# Side-chain swaps in a minibinder against UPF0102 protein GX955_03260

The target was UPF0102 protein GX955_03260 from Treponema sp.

Target sequence: MQKLKSTPLSTSEKGKKGEERAVRYLVEKNYEILEQNWRTRKGEIDIIAKQDECIIFVEVKTIPKGNIDTLSRLLDKQKQEKILKTAKYYLENNRQYSNYYIRFDVLVMGLASLEEVYHIENAFLE

Starting minibinder: MSEEEEKKMKKELRRIASYIILFLAILQDYVQDRIDKSSDEEIVEELREIYNKLLSLKEAFKEIKEMLR

Backbone model:
């Protein structure tokens, strides 16, 4: 008897597809993509983008269909602090942006077909 | 209120509106998932009414977000 069950994509594989979609969304909105999956020993940033004189650090979230538990994770202050530290390191190594405005955004996707990407600008508390 | 304070207030209200819109979208997705899984026509009809109310609320908050530009 042959067991026919598809294995769902791993968290890493779902994350990569979500990030590719997030890049397409940002490009369509005329953002310039500077980095994708920028990783350091101190942390990682999913997408680093630029628009006008603003550097935008983007966190990408993919929500499984029908799962509402993810909302509490969007407000994780410890993850926000780690992203802030990683962003500071990026800016220290990219001094051409020292006079730019800095923004932290969240892109959320995987929701109902009516709107596939939800963009929260300035998502972190000042 | 200074112009700087007004700008900060509008930024925060837009951020809150963005989270409300996201929350409504997640609820729409949950309700749609329940509709897709149900064979009871009366339950499906009730869930469709809830879905439409969530959609109306989401659109209203999108309008509010635009007013805060």
């Amino acid at each position: 008897m042959q067991k026919l069950k598809s294995t769902p994509l791993s968290t890493s594989e779902k994350g990569k597809k979500g990030e590719e979609r997030a890049v397409r969304y940002l490009v369509e909105k005329n953002y310039e993509i500077l980095e994708q999956n920028w990783r350091t020993r101190k942390g990682e940033i999913d997408i680093i983008a630029k628009q006008d004189e603003c550097i935008i650090f983007v966190e990408v979230k993919t929500i499984p269909k029908g799962n509402i538990d993810t909302l509490s994770r969007l407000l994780d202050k410890q993850k926000q602090e780690k992203i802030l530290k990683t962003a500071k390191y990026y800016l220290e190594n990219n001094r051409q942006y020292s006079n730019y405005y800095i923004r932290f955004d969240v892109l959320v996707m995987g929701l109902a077909s009516l709107e596939e990407v939800y963009h929260i600008e300035n998502a972190f508390l000042e | 209120m200074s112009e700087e304070e007004e700008k900060k207030m509008k930024k925060e209200l837009r951020r809150i509106a963005s989270y409300i819109i996201l929350f409504l979208a997640i609820l729409q997705d949950y309700v749609q998932d329940r509709i897709d899984k149900s064979s009871d026509e009366e339950i499906v009809e009730e869930l469709r009414e809830i879905y439409n109310k969530l959609l109306s609320l989401k659109e209203a908050f999108k309008e509010i977000k635009e007013m805060l530009r």

Every structure, gain, loss and tie described here was a computed estimate rather than a measurement.

## K11E

With K11E, predicted binding improved over the starting design. On the binder's first helix, Lys11 had only grazed target Asn122, whereas Glu11 hydrogen-bonded to it, a natural pairing of carboxylate and amide. Binder Ala25 also gained a backbone hydrogen bond to target Ser113. This variant became the incumbent.

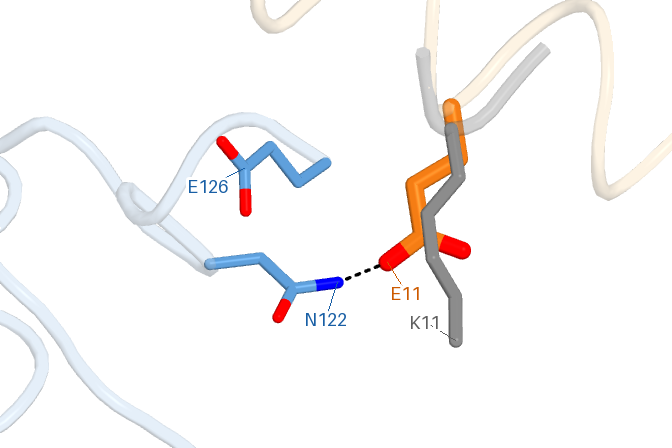
K11E beside target Asn122 and Glu126, with the old side chain gray, the new one orange and target residues blue. Here and below, any dashes link polar atoms that lie close in one sampled model; the text counts only contacts that most of the models share.

## I21K + A25I + Y51K

For I21K + A25I + Y51K, predicted binding was far lower, and the incumbent stayed. Binder Lys21 still lay against target Tyr118. Ile25 traded alanine's contacts with target Ser113 and Leu114 for Leu111 and Tyr118, while Lys51, on the second helix, made no lasting contact. Extra bulk at position 25 may have disturbed the fit against the target's Ser113 loop, though no swap was isolated.

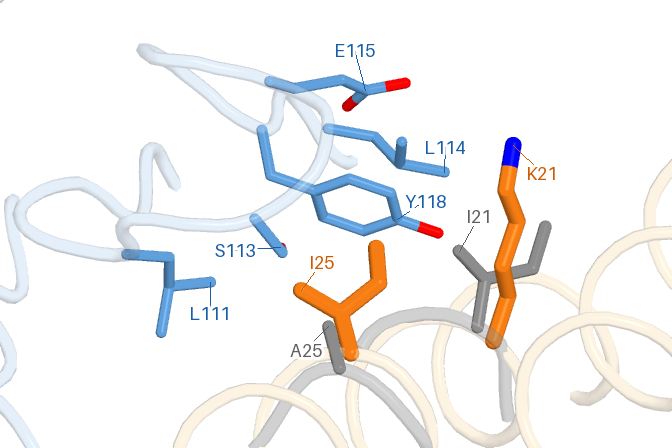
A25I and I21K near target Leu111, Ser113, Leu114 and Tyr118.

## Y19W + I26V + L57I

Given Y19W + I26V + L57I, modelled binding rose, and all three swaps were carried forward. Binder Trp19 kept tyrosine's packing on target Leu75, Ile120, Ala123 and Leu125 and its hydrogen bond to the Ala123 backbone, while also reaching Leu74 and Val106. The larger ring plausibly filled this hydrophobic patch better, although the credit could not be divided. Val26 added target Thr70 to its neighbors Leu71 and Leu111; position 57 stayed out of contact.

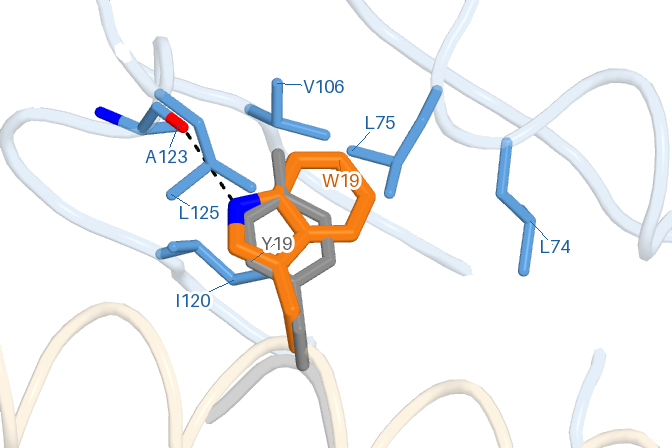
Y19W among target Leu74, Leu75, Val106, Ile120, Ala123 and Leu125.

## D40S

Checked in silico, D40S looked like a wash and was not kept. Neither side chain at this binder loop position held a contact with the target.

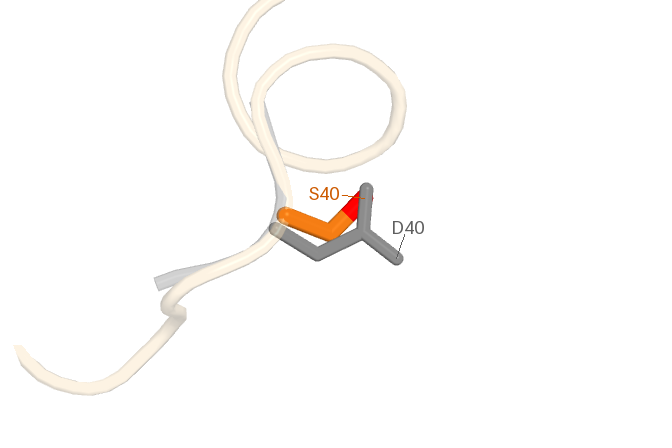
D40S, with no target residue close enough to be drawn.

## L22V + Q28M + D40S

With L22V + Q28M + D40S in place, the binder was predicted to bind about as before, leaving the incumbent unchanged. Binder Val22 reached the same target residues as leucine: Leu74, Val108 and Tyr118. Met28 rested on target Ser113 as glutamine had, and Ser40 remained clear. The hydrophobic site around position 22 apparently accepted either aliphatic side chain.

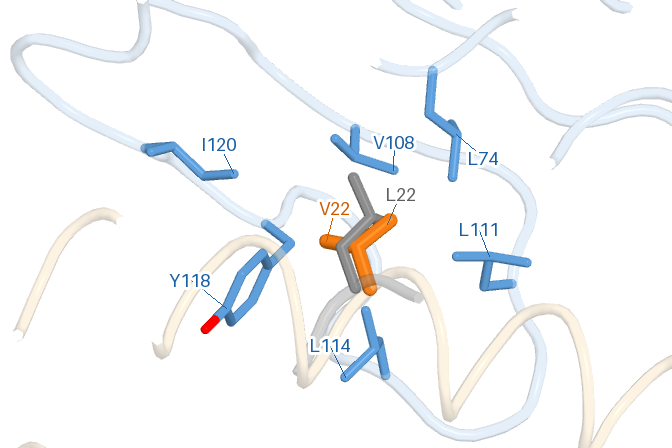
L22V near target Leu74, Val108 and Tyr118.

## S18V + L22P + D36M

Relative to the incumbent, predicted binding deteriorated with S18V + L22P + D36M, which was set aside. Binder Val18 added packing on target Tyr118, but Pro22 lost Leu74 and Val108, and Met36 gave up a glancing contact with target Lys65. Proline was the likeliest cause, since it reduced the packing and lacks the backbone NH that a helix uses for hydrogen bonding.

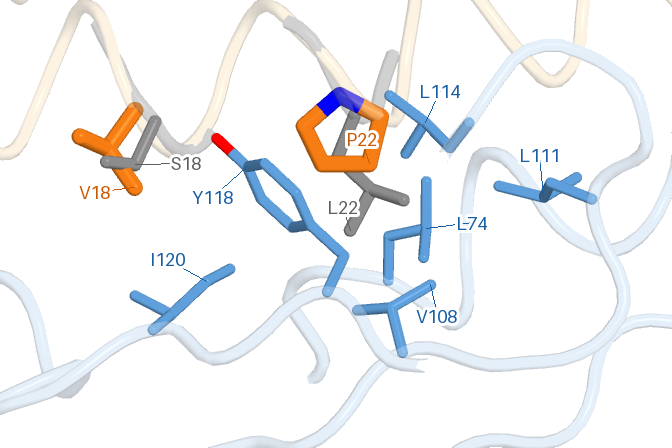
L22P and S18V near target Leu74, Val108, Tyr118 and Ile120.

## W19L

For W19L, computed binding was far lower, so tryptophan stayed. Of the target patch covered by binder Trp19, leucine retained only Leu125, and the hydrogen bond to the Ala123 backbone vanished. This lone swap suggested that hydrophobicity was not enough: the site favored a broad ring that also carried a hydrogen-bond donor.

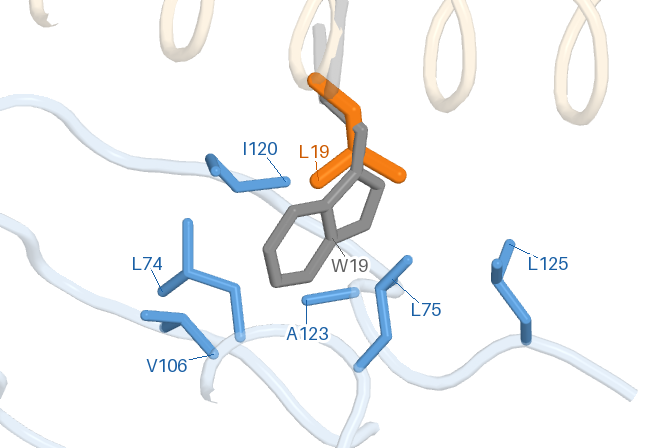
W19L among target Leu74, Leu75, Val106, Ile120, Ala123 and Leu125.

## V26I + Q28M + L68A

Given V26I + Q28M + L68A, predicted binding stayed about level, and the incumbent stood. Binder Ile26 exchanged target Thr70 for Leu74 while keeping Leu71 and Leu111. Met28 only brushed target Ser113, and binder position 68 was out of contact either way. Valine and isoleucine, both nonpolar and beta-branched, seemed comparably suited to position 26.

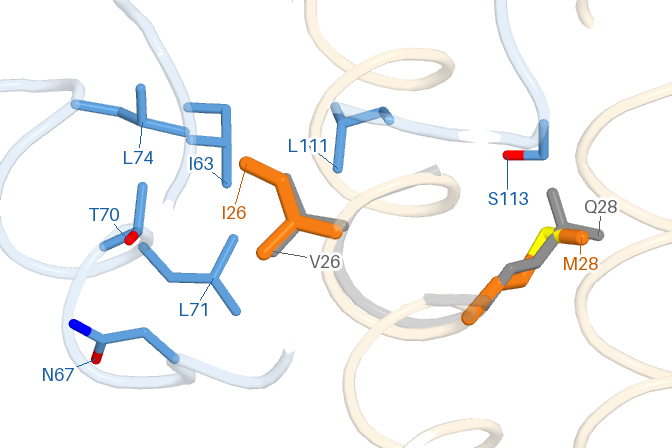
V26I and Q28M near target Thr70, Leu71, Leu74, Leu111 and Ser113.

## E4G + R15A + L22V + F23A

In the model, E4G + R15A + L22V + F23A looked like an upgrade, and it became the incumbent. Binder Ala15 gave up arginine's hydrogen bond to the target Asn122 backbone and its packing on Ala123 and Leu125. Ala23 merely skimmed target Leu71 and Leu74, where phenylalanine had packed firmly. Val22 kept leucine's partners, and position 4 touched nothing.

The swapped residues' own contacts did not explain the gain. Smaller side chains may have let the helix settle differently, as binder Ile16, Trp19 and Ala25 newly met target Leu125, Lys61 and Leu111, respectively.

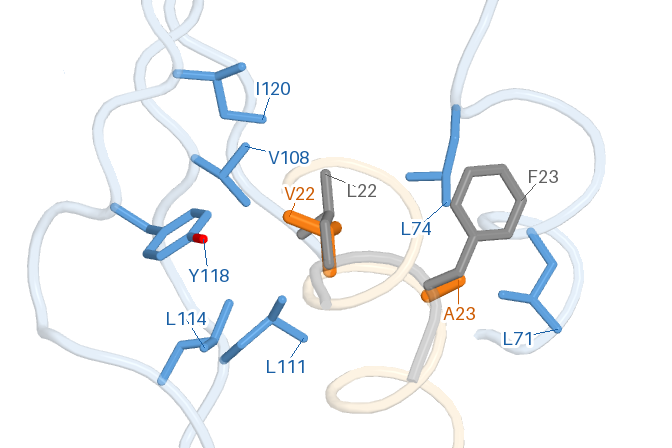
L22V and F23A near target Leu71, Leu74, Val108 and Tyr118.

## W19Q + D29Y + K58N + K65L

With W19Q + D29Y + K58N + K65L, the binder was predicted to bind far more loosely, and it was dropped. No reliable bound arrangement emerged. The swaps removed the binder's Trp19 ring, Asp29's hydrogen bonds to target Ala112 and Ser113, and those from binder Lys58 and Lys65 to target Ser113 and Tyr118. Given the W19L result, losing the ring may alone have been costly.

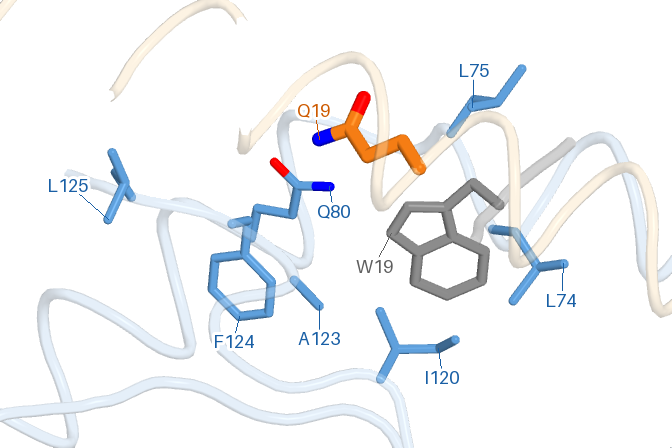
W19Q near target Leu74, Leu75, Ile120, Ala123 and Leu125.

## A15M + A23T + V26T + Q28H

Against the incumbent, predicted binding deteriorated sharply with A15M + A23T + V26T + Q28H, and none was kept. The binder shifted on the target. Its Met15 and Thr23 packed on target Leu125 and Leu71, but Thr26 left Thr70, Leu71 and Leu111 for Ile68, and His28 lost Ser113. Refilling the alanine positions or placing a hydroxyl among leucines could each have unsettled the helix.

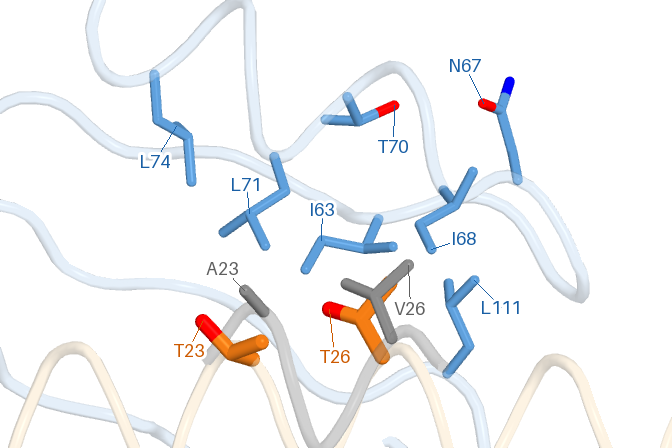
V26T and A23T near target Ile68, Thr70, Leu71 and Leu111.

## E12D + A15R + I16V + V22L

For E12D + A15R + I16V + V22L, modelled binding was lower, and the incumbent remained. Binder Arg15 regained target Ala123 and Leu125, and Leu22 matched valine's contacts. However, the shorter Val16 scarcely reached target Leu125, and Asp12 lost faint contacts with Leu125 and Glu126. Binder Trp19 and Ala25 also let go of target Lys61 and Leu111, perhaps reflecting a return to the earlier seating.

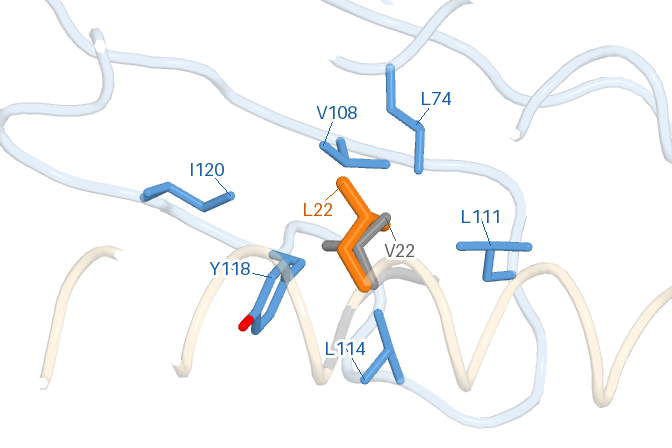
V22L near target Leu74, Val108 and Tyr118.

## E12S + A15F + D29N

Given E12S + A15F + D29N, predicted binding dropped steeply, and the variant was discarded. Binder Ser12 made no contact, while Phe15 packed on target Ala123 and Leu125. Asn29 hydrogen-bonded to the target Leu111 backbone in place of aspartate's bonds to Ala112 and Ser113. The binder moved, and its Trp19 lost the bond to target Ala123. Either the added ring or the loss of a carboxylate suited to the loop's donors might have been responsible.

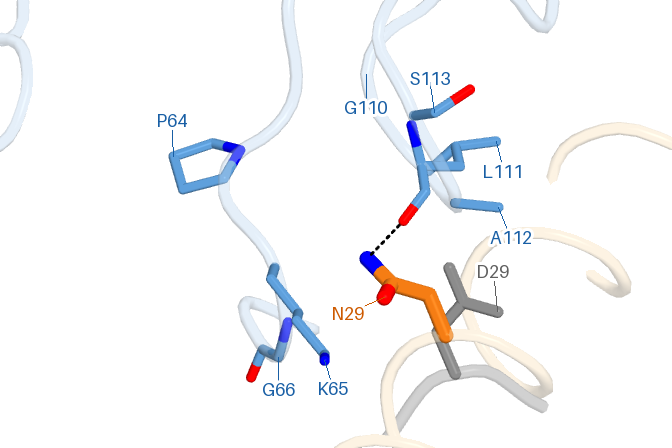
D29N near target Lys65, Leu111, Ala112 and Ser113.

## E12Y + V26P + Y51M + K58E

Computationally, E12Y + V26P + Y51M + K58E looked like a major downgrade and was not adopted. With no dependable placement, new contacts could not be read. Binder Glu12 and Tyr51 had been peripheral, so suspicion fell on a helix-distorting proline facing target Leu71 and Leu111, and on Glu58, which could not donate lysine's hydrogen bond to the target Ser113 backbone.

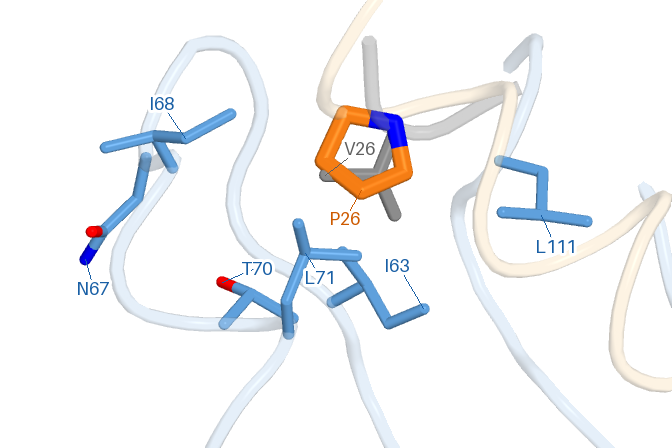
V26P near target Thr70, Leu71 and Leu111.

## Y51F

With Y51F in place, the binder was expected to bind much as before, and the incumbent was retained. Both rings, on the binder's second helix, only grazed target Ser113, so the hydroxyl appeared dispensable.

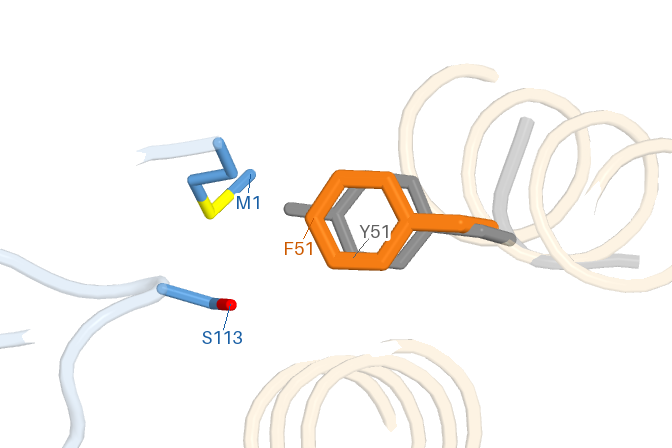
Y51F with target Met1 and Ser113.

## V22P + V26L + Q28M + S56G

Predicted binding deteriorated markedly with V22P + V26L + Q28M + S56G, leaving the incumbent in place. Binder Pro22 lost target Leu74, Leu26 kept only Leu71, and Met28 left Ser113. Position 56 made no contact, though glycine can destabilize a helix. Proline again coincided with a loss, and leucine may have fitted position 26 less well than the beta-branched residues.

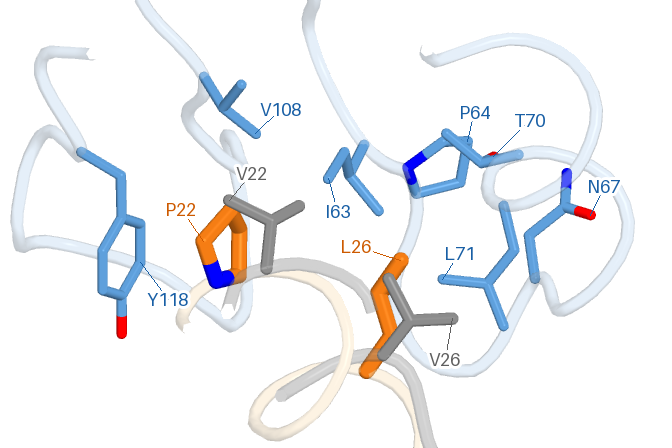
V26L and V22P near target Thr70, Leu71, Val108 and Tyr118.

## V22G + Y30E + Y51F + K65R

For V22G + Y30E + Y51F + K65R, computed binding was far lower, and the incumbent held. The model found no credible bound position. Binder Gly22 had no side chain to offer target Leu74, Val108 and Tyr118, and Glu30 replaced a ring that had covered target Ile68 with a charge. These seemed likelier causes than the previously neutral Y51F or the conservative K65R, which altered a hydrogen-bond partner of target Tyr118.

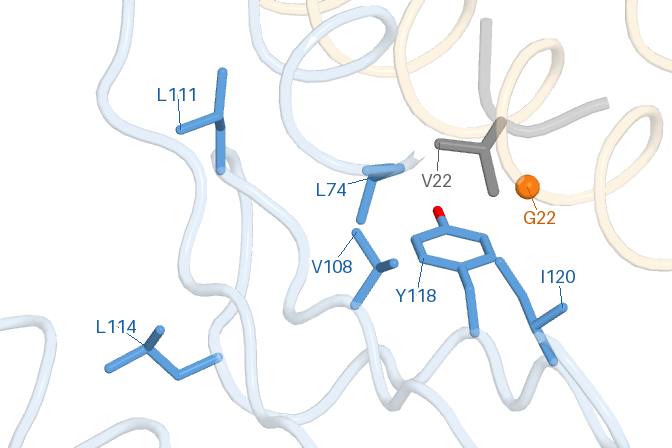
V22G near target Leu74, Val108 and Tyr118.

## What the target wants from a binder

The best design carried E4G + K11E + R15A + Y19W + L22V + F23A + I26V + L57I. It was predicted to bind far better than the start, with a confidently modelled interface.

Final minibinder: MSEGEEKKMKEELRAIASWIIVALAVLQDYVQDRIDKSSDEEIVEELREIYNKLLSIKEAFKEIKEMLR

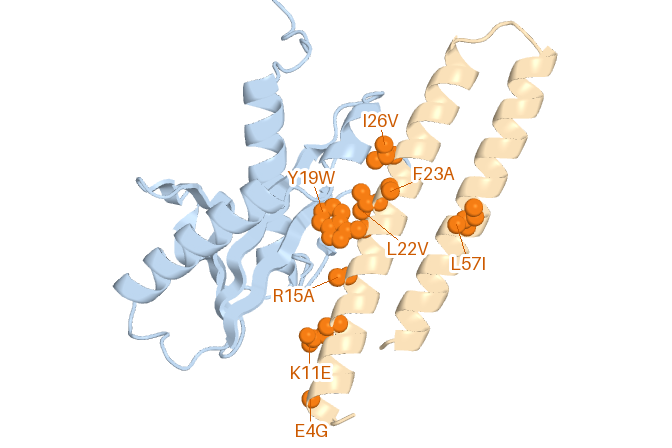
The final complex, with the target pale blue, the binder pale orange and side chains that differ from the start as orange spheres.

The predictions favored a first helix anchored by Trp19, spanning the target's hydrophobic patch and hydrogen-bonding to its Ala123 backbone. They favored valine or leucine at binder position 22, facing target Leu74, Val108 and Tyr118, and valine or isoleucine at 26, facing Leu71 and Leu111. Glutamate was preferred to lysine at binder position 11.

With less certainty, because these positions changed only in combination, they favored alanine at binder positions 15, 23 and 25, Ile16 against target Leu125, and Tyr30 against target Ile68. The same held for the polar contacts: binder Asp29 and Lys58 at the target's Ser113 loop, and binder Lys65 at target Tyr118.

The changes to avoid, on these predictions, were shrinking the binder's ring at 19 and, more tentatively, placing proline or glycine at 22, proline, threonine or leucine at 26, or extra bulk at the alanine positions.